Interviewer: The target is a bacterial glycosyltransferase family 2 protein, and the chosen site on it poses a mixed chemical problem. Lysines and arginines sit beside glutamates and aspartates, with a few greasy residues in between, so a binder must satisfy charge, polarity and grease at close quarters. The binder is a nanobody, a single antibody domain that reaches out largely through three loops, CDR1, CDR2 and CDR3.
Target sequence: MNKENYVKGLVSIITPCYNGERFIKETIDSVESQTYPNWEMLIIDDGSTDNSEKIVNQYVERDSRIKLIKQKNAGSAAARNNGIRHAQGQYIALLDSDDIWLPEFLNDQIGFMSENKAFCVCSSYRRIDENSDETLSPVIAKPV
Starting nanobody: EVQLVESGGGLVQAGGSLRLSCVASGITGVNSAMAWYRQPPGNERDWVATIYKERAYYADSVKGRFTVSRDNAKNTLYLQMNSLEPEDTATYYCWDNRNGIWGQGTLVTVSS

Here is the predicted structure of the unmutated complex.
């Protein structure tokens, strides 16, 4: 059971990105347009070779909620897991680097999750031990 | 590198007021999202208020009594707490979204 303090009410948005220059701007814009303001966006650059990093850095400079994590290319699942390891929020939301959310998406999802005491983690297995995590100090957001 | 230092806590009678300050050093970015949390004795850290740009958001338990504000020129976040109740007794922390860091906290004790 992860006992680390998570930031209550915060949504950690996990966005793996590999050669996403065509769409990543629109994806980030849709997050910035959310009516729910308490989020962080963790964009995991999985070794892109296009302009993805340059584009993302422009957003990082202007909005402190947007964060770039770089890694050697290891695939979207590994990038997603890396983002989850860095997440601070009570809630996890997965957003692909070529998808968009309507402005009310997070507000609606937070209402649903709060009423049902659910995380937005697709496989929230009670994941205390998702792996060798008995390895002990992963930060996994968890409902009370 | 960002460091956060809270101050202004203390002992106050129920119905009284306190103003907390959180001084941030380092680069926090324009319109950085910052928040106040509180940890009552023996409990988990609960959200109190968030500020981003000109918008402020409050937990239901403090609406109308607490006001969060920010002075960007001084890199200081404030929490004005009015009409304090014994249930407001807690260690109050400021938090910076960009860097994911907390201050060390300032204790507020509200006596009946």
């Amino acid at each position: 059971m992860n006992k680390e303090n998570y930031v209550k009410g915060l949504v950690s948005i996990i966005t793996p990105c590999y050669n996403g220059e065509r769409f990543i701007k629109e994806t980030i814009d849709s997050v910035e347009s959310q009516t729910y303001p308490n989020w962080e966006m963790l964009i995991i650059d999985d070794g892109s070779t296009d302009n993805s990093e340059k584009i993302v850095n422009q957003y990082v400079e202007r909005d402190s909620r947007i964060k770039l994590i770089k890694q050697k290319n290891a695939g979207s699942a590994a990038a997603r897991n890396n983002g989850i390891r860095h997440a601070q929020g009570q809630y996890i939301a997965l957003l692909d680097s070529d998808d968009i959310w309507l402005p009310e998406f997070l507000n609606d999802q937070i209402g649903f999750m709060s009423e049902n005491k659910a995380f937005c983690v697709c496989s929230s297995y009670r994941r205390i031990d998702e792996n060798s995590d008995e390895t002990l100090s992963p930060v996994i957001a968890k409902p009370v | 590198e960002v460091q956060l230092v809270e101050s202004g806590g203390g002992l106050v009678q129920a119905g009284g007021s306190l103003r907390l300050s959180c001084v941030a050093s380092g680069i926090t970015g324009v319109n950085s999202a910052m928040a106040w949390y509180r940890q009552p004795p023996g409990n988990e850290r609960d959200w109190v208020a968030t500020i981003y740009k000109e918008r402020a958001y409050y937990a239901d338990s403090v609406k109308g009594r607490f006001t969060v504000s920010r002075d960007n020129a001084k890199n200081t976040l404030y929490l004005q707490m009015n009409s304090l109740e014994p249930e407001d007794t807690a260690t109050y922390y400021c938090w910076d979204n960009r860097n994911g860091i907390w201050g060390q906290g300032t204790l507020v004790t509200v006596s009946s």
How does the starting design meet that surface?

Designer: Residue numbers simply run along each chain. Structures and outcomes alike are computed, so every result here is a forecast of how binding changes, not a measurement. In the starting model, the binder's framework residues Glu44 and Asp46 form salt bridges with the target's Lys8. In CDR3, Trp95 packs against the target's Val7 and Leu10, while Asn97 hydrogen-bonds to Trp39's backbone and to Lys67. In CDR2, Tyr57 rests on the target's Pro37 and Tyr52 hydrogen-bonds to Asp63.

Interviewer: The first round changes Ser32 to Tyr in CDR1, Tyr52 to Ile in CDR2, and Asn97 to Gln and Gly100 to Tyr in CDR3. Could you say whether the binder then attaches to the target better than before?

Designer: Yes, it is predicted to attach better, and all four mutations carry forward. Gly100 only brushes the target's Gln88, whereas Tyr100 hydrogen-bonds to Glu40 and Lys67 and packs on Lys67 and Gln88. Gln97 keeps the bond to Trp39's backbone but loses the side-chain bond to Lys67. Ile52 gives up Tyr52's bond to Asp63 and packs only on Arg65. Tyr32 grazes Ser64 as lightly as Ser32 did, and the unchanged Thr50 loses its bond to the target's Asn38. Tyr100's new contacts probably outweigh these losses, though the mutations came together.

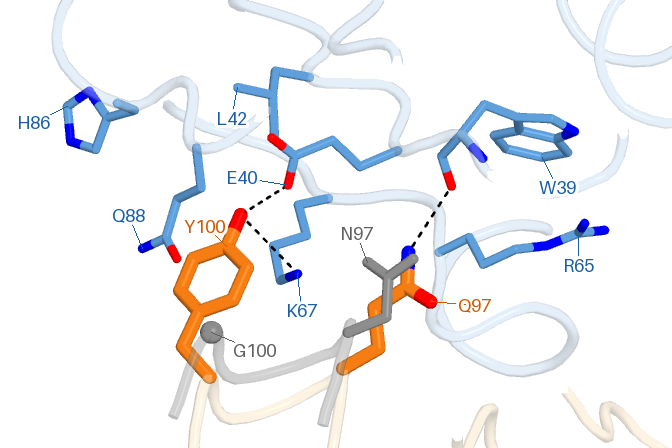
Asn97 to Gln and Gly100 to Tyr, with the old side chains in gray, the new ones in orange and target residues including Trp39, Glu40, Lys67 and Gln88 in blue. Each close-up shows one of several predicted models, with close polar atoms joined by dashes; only those that persist from model to model count as bonds in the text.

Interviewer: The next round takes Tyr32 to His, Gln97 to Glu, Arg98 to Pro and Tyr100 to Leu. Would these mutations damage the interface between binder and target?

Designer: Yes, predicted binding suffers badly, and the best design so far stays as it was. Before the change, Arg98 packs on the target's Ser64, and Gln97 and Tyr100 make the contacts just described. The model can't place this variant reliably, so its new contacts are unknown. A leucine side chain can't hydrogen-bond, so Leu100 likely forfeits the bonds to Glu40 and Lys67, but the share of each mutation can't be separated.

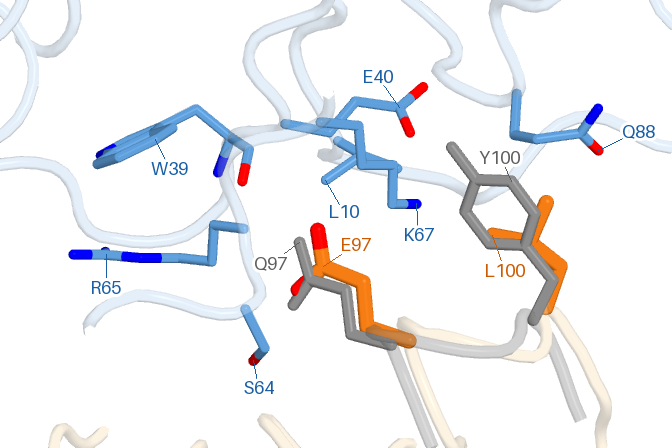
Gln97 to Glu and Tyr100 to Leu, near the target's Trp39, Glu40, Arg65, Lys67 and Gln88.

Interviewer: Now Tyr32 to Phe and Ala33 to Gln in CDR1, with Gln97 to Ser and Arg98 to Ile in CDR3. Does this set strengthen the binding of the binder to the target?

Designer: No, binding gets much weaker in the prediction, and nothing is kept. Ala33 sits against the target's Ser64 and bonds to it through its backbone, while Gln97's side chain reaches Trp39's backbone. The variant has no dependable modelled position. Serine is shorter than glutamine, so Ser97 may fall short of Trp39, though any of the four could contribute.

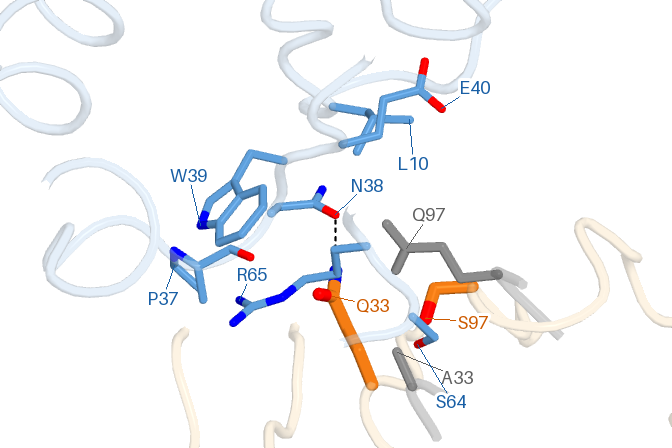
Ala33 to Gln and Gln97 to Ser, with the target's Trp39, Ser64 and Arg65 among the residues drawn.

Interviewer: This round has Tyr32 to Phe, Ala33 to Ser, Ile52 to Met and Tyr100 to Asn. Does it strengthen how the binder holds onto the target?

Designer: No, the hold is predicted to become much weaker, so the best design so far stands. Ile52 had been packing on the target's Arg65, and Tyr100 on Lys67 and Gln88. Where the replacements settle is too uncertain to read. Asparagine is smaller than tyrosine and has no ring, so Asn100 probably covers less of that surface. The other three mutations may matter too.

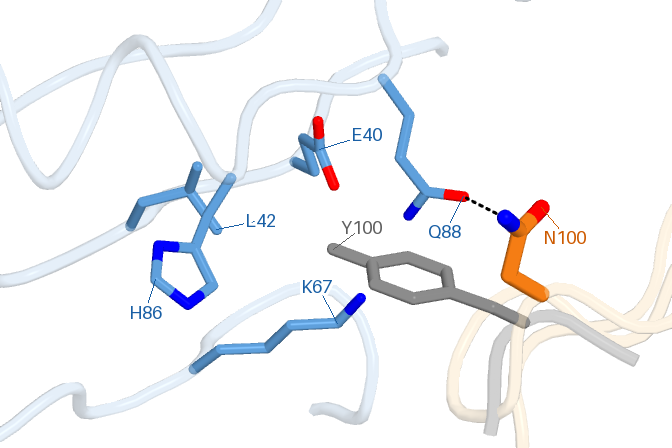
Tyr100 to Asn, beside the target's Glu40, Lys67 and Gln88.

Interviewer: Next come Tyr32 to His, Ile52 to Asn, Tyr57 to Asn and Arg98 to Asp. Is the predicted binding to the target going down?

Designer: Yes, it goes down, by a large margin, and the set is dropped. Tyr57 lays its ring on the target's Pro37, and Arg98 packs on Ser64. The model gives no trustworthy placement for the variant. Asn57 swaps an aromatic ring for a small polar group, likely a poorer partner for a proline, but this round can't isolate that effect.

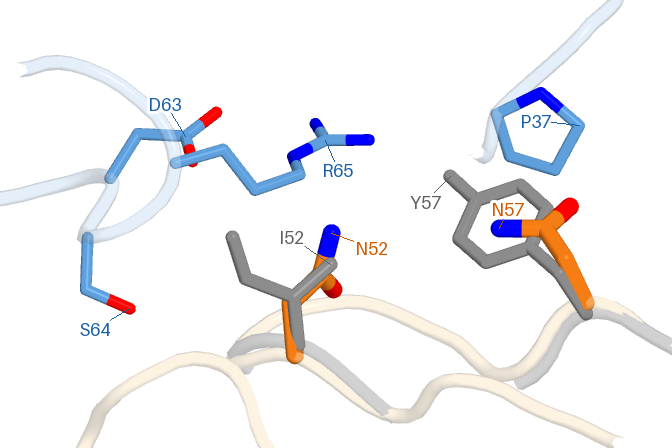
Ile52 to Asn and Tyr57 to Asn, laid onto the earlier design's pose near the target's Pro37, Asp63 and Arg65.

Interviewer: Here Thr28 becomes Ile and Val30 becomes Asp in CDR1, Lys53 becomes Arg in CDR2, and Arg98 becomes Lys in CDR3. Does the binder attach to the target better than before?

Designer: Yes, better according to the prediction, and all four carry forward. Lys53 packs on the target's Arg62 despite their like charges. Arg53 still packs there and adds a side-chain hydrogen bond to Arg62's backbone. Lys98 rests on Ser64 just as Arg98 did, while positions 28 and 30 make no steady contact before or after. The unchanged Asn31 gains a bond to the target's Glu61 backbone, packing on Arg62 and a backbone-to-backbone bond with Ser64. Ile52 leaves Arg65 and now packs on Asp63. The added hydrogen bonds probably help, but no single mutation can claim the gain.

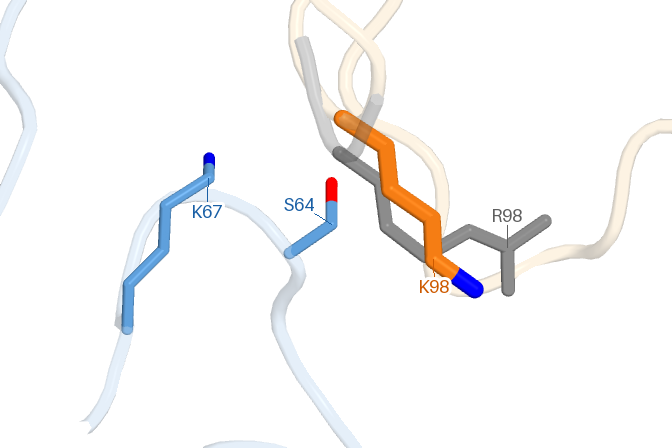
Arg98 to Lys, close to the target's Ser64 and Lys67.

Interviewer: On that new best design, Gly29 goes to Thr, Tyr32 to Asn, Ala56 to Thr and Gln97 to Asn. Does this damage the interface?

Designer: Yes, binding is predicted to suffer, and the mutations are set aside. Positions 29 and 56 have no steady contact either way, and Asn32 grazes the target's Ser64 as Tyr32 did. Asn97 trades the bond to Trp39's backbone for one to Arg65's backbone, packs on Arg65 and adds a side-chain bond to Lys67. That is hardly a poorer list, so the contacts don't explain the loss.

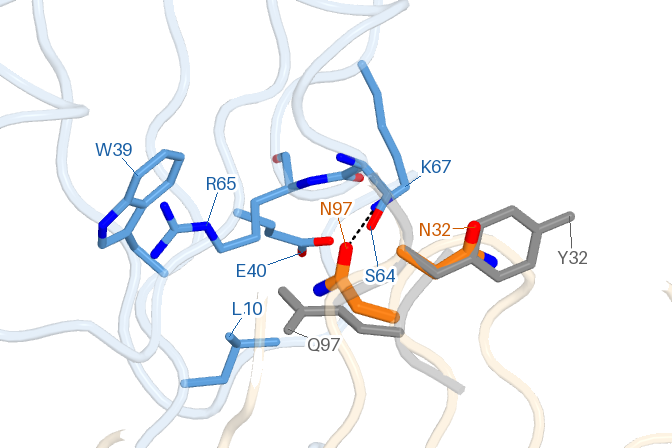
Tyr32 to Asn and Gln97 to Asn, with the target's Trp39, Ser64, Arg65 and Lys67 among those drawn.

Interviewer: What about Tyr32 to Trp, Ile52 to Phe, Arg55 to Tyr and Tyr100 to Phe? Does that strengthen the binding?

Designer: No, the prediction is much weaker binding, and the best design so far is unchanged. Phe100 still packs on the target's Lys67 and Gln88 but loses the bond to Glu40. Gln97's backbone bond to Lys67 also disappears. Phe52 adds packing on Arg65, and the framework's Tyr37 gains a bond to Lys8's backbone. Trp32 still only grazes Ser64, and position 55 stays out of contact. Phenylalanine lacks tyrosine's hydroxyl, which likely accounts for the lost Glu40 bond and perhaps part of the decline.

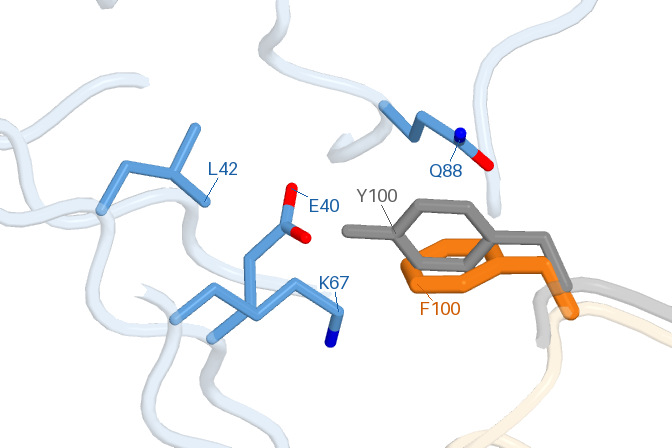
Tyr100 to Phe, facing the target's Glu40, Lys67 and Gln88.

Interviewer: Then Tyr32 to His, Ile52 to Leu, Tyr57 to Phe and Tyr100 to Asp. Does the binder hold on more strongly?

Designer: No, its hold is predicted to be much weaker, and none of these is adopted. Tyr100 had been bonding to the target's Glu40, and Ile52 packing on Asp63. The variant's own contacts can't be read with confidence. Asp100 brings a negative charge towards the negative Glu40, so repulsion is a likely contributor among four simultaneous changes.

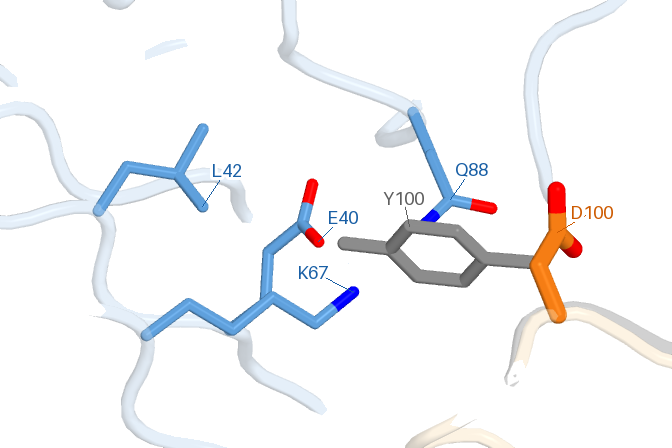
Tyr100 to Asp, near the target's Glu40, Lys67 and Gln88.

Interviewer: This one combines Ile52 to Lys, Trp95 to Ile, Gln97 to Asn and Tyr100 to Thr. Is binding going down?

Designer: Yes, it goes down sharply in the prediction, and the earlier design is retained. Trp95 packs on the target's Val7, and Tyr100 covers Lys67 and Gln88. The replacements can't be positioned reliably. Threonine is much smaller than tyrosine, so Thr100 probably leaves some of that surface bare, though the loss belongs to the whole set.

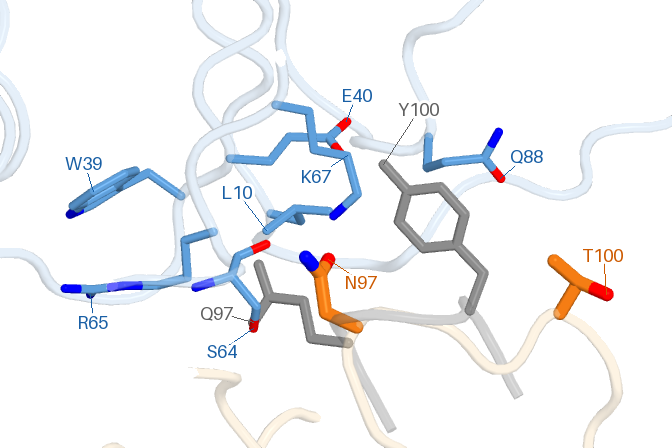
Gln97 to Asn and Tyr100 to Thr, laid onto the earlier design's pose near the target's Trp39, Glu40, Lys67 and Gln88.

Interviewer: Now Gly29 to Ser, Tyr32 to Asn, Tyr57 to Phe and Asn99 to Arg. Is the binder better attached after these?

Designer: No, it is predicted to attach about as before, so these mutations aren't carried forward. Phe57 keeps its packing on the target's Pro37, and Asn32 keeps the light touch on Ser64. Positions 29 and 99 have no steady contact before or after. At position 57, the aromatic ring probably matters more than the hydroxyl.

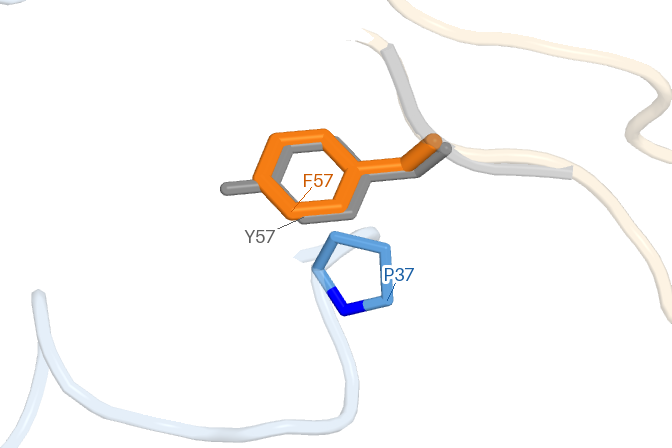
Tyr57 to Phe, against the target's Pro37.

Interviewer: Suppose Tyr32 becomes Val, Arg55 becomes Lys, Gln97 becomes Pro and Tyr100 becomes Phe. Is the interface damaged?

Designer: Yes, binding likely suffers severely by this prediction, and the best design so far holds its place. Gln97 had been bonding to Trp39's backbone through its side chain and to Lys67 through its own backbone. The variant's placement is too unsure to show what replaces them. Proline's side chain can't hydrogen-bond, so the Trp39 contact is probably lost, but Phe100 and the others changed as well.

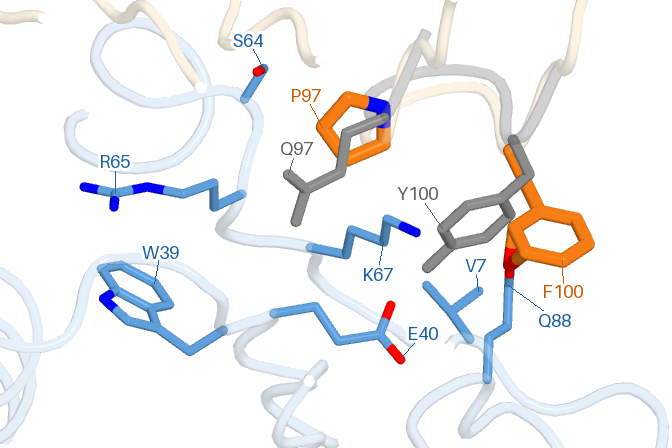
Gln97 to Pro and Tyr100 to Phe, with the target's Trp39, Glu40, Arg65 and Lys67 among those drawn.

Interviewer: And Tyr32 to Gln, Arg53 to Ala, Trp95 to Leu and Tyr100 to Phe? Does binding get stronger?

Designer: No, it is predicted to get much weaker, and the set is rejected. Ala53 loses both the bond to Arg62's backbone and the packing on that target residue. Leu95 merely skims Val7, where Trp95 packed. Phe100 now packs on Val7, Leu10, Glu40 and Gln88, without the bond to Glu40. Gln97's backbone bond to Lys67 goes too, while Gln32 still just grazes Ser64. Smaller side chains at 53 and 95 likely reach less of the target, though their separate costs are unknown.

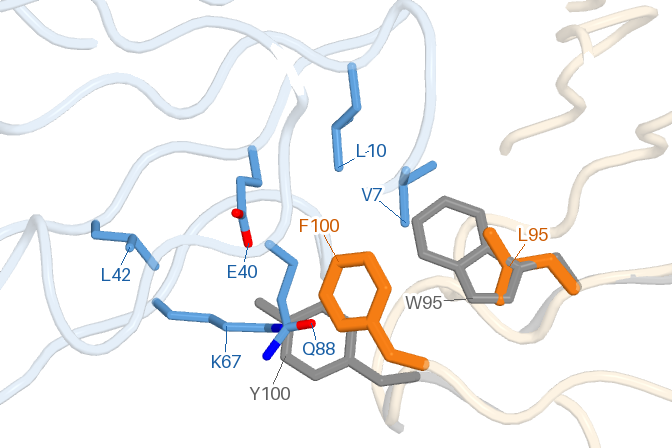
Trp95 to Leu and Tyr100 to Phe, near the target's Val7, Leu10, Glu40 and Gln88.

Interviewer: Next, Tyr32 to Met, Ile52 to Glu, Arg53 to Phe and Tyr100 to Val. Does the binder grip the target more firmly?

Designer: No, the predicted grip is far weaker, and nothing changes in the best design so far. Ile52 had been packing on the target's Asp63, with Arg53 on Arg62. The new arrangement can't be modelled with confidence. Glu52 would bring a negative charge near the negative Asp63, a probable source of repulsion, but not one this round can isolate.

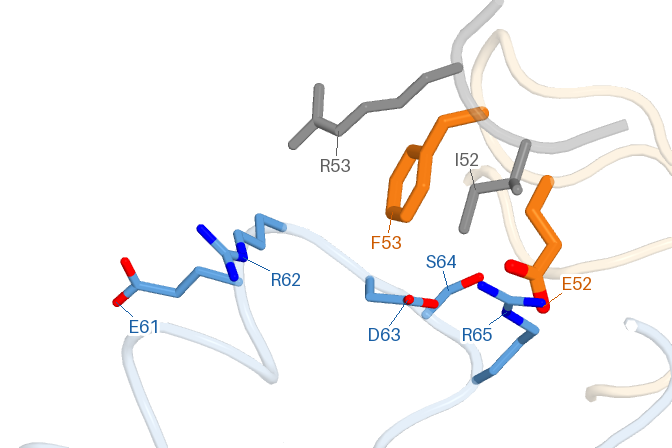
Ile52 to Glu and Arg53 to Phe, beside the target's Glu61, Arg62 and Asp63.

Interviewer: Take Asn31 to Leu, Ile52 to Leu, Tyr57 to Arg and Tyr100 to Trp. Is binding going down here?

Designer: Yes, it is predicted to go down a long way, and these mutations are discarded. Asn31 had been bonding to Glu61's backbone, packing on Arg62 and sharing backbone bonds with Ser64, all on the target. The variant's contacts remain unclear. Leucine's side chain can't hydrogen-bond, so the Glu61 contact is probably forfeited, with the other changes perhaps adding to the loss.

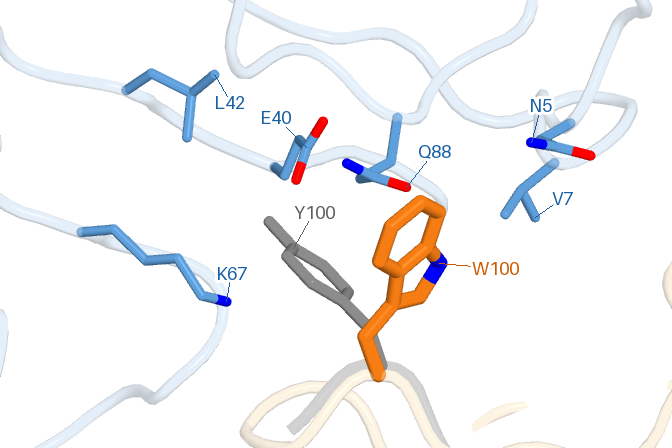
Tyr100 to Trp, laid onto the earlier design's pose near the target's Val7, Glu40, Lys67 and Gln88.

Interviewer: Which design stands at the end, and how does it compare with the start?

Designer: It is the one that brought in Arg53 and Lys98, on top of Tyr32, Ile52, Gln97 and Tyr100. It is predicted to bind far better than the start, with moderate confidence in its modelled interface.
Final nanobody: EVQLVESGGGLVQAGGSLRLSCVASGIIGDNYAMAWYRQPPGNERDWVATIIRERAYYADSVKGRFTVSRDNAKNTLYLQMNSLEPEDTATYYCWDQKNYIWGQGTLVTVSS

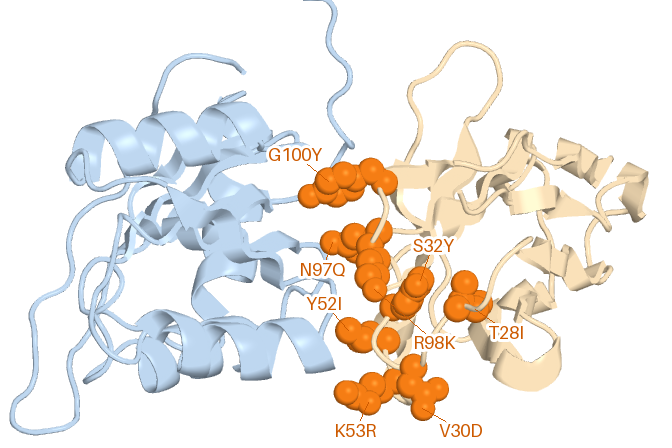
The whole final complex, with the target in pale blue, the binder in pale orange and the side chains that differ from the start as orange spheres.

Interviewer: So what does this target want from a binder?

Designer: The predictions favor a tyrosine at position 100, where a ring can cover the target's Lys67 and Gln88 while a hydroxyl bonds to Glu40. Leu, Asn, Phe, Asp, Thr, Val and Trp all appear there in much weaker variants, though never alone. They also favor Gln97, long enough to bond to Trp39's backbone, since sets with Asn, Ser, Glu or Pro all fare worse. Trp95 suits greasy Val7. Position 57 wants an aromatic ring on Pro37, and Phe seems as acceptable as Tyr.

Around the target's Arg62, Arg53 and Asn31 supply hydrogen bonds to backbone and look worth keeping. Position 98 accepts either Arg or Lys against Ser64. Ile52 is the best choice seen beside Asp63, but its own contribution is never isolated. The acidic framework residues Glu44 and Asp46 face Lys8 and are never varied. Position 32 touches the target only lightly, and Asn there appears in a set that holds level.

What to avoid, by the same predictions, is negative charge facing Glu40 or Asp63, proline at 97, and small side chains where Tyr100, Trp95 or Arg53 now reach. Because the mutations always came in fours, each of these lessons is a lead to test singly.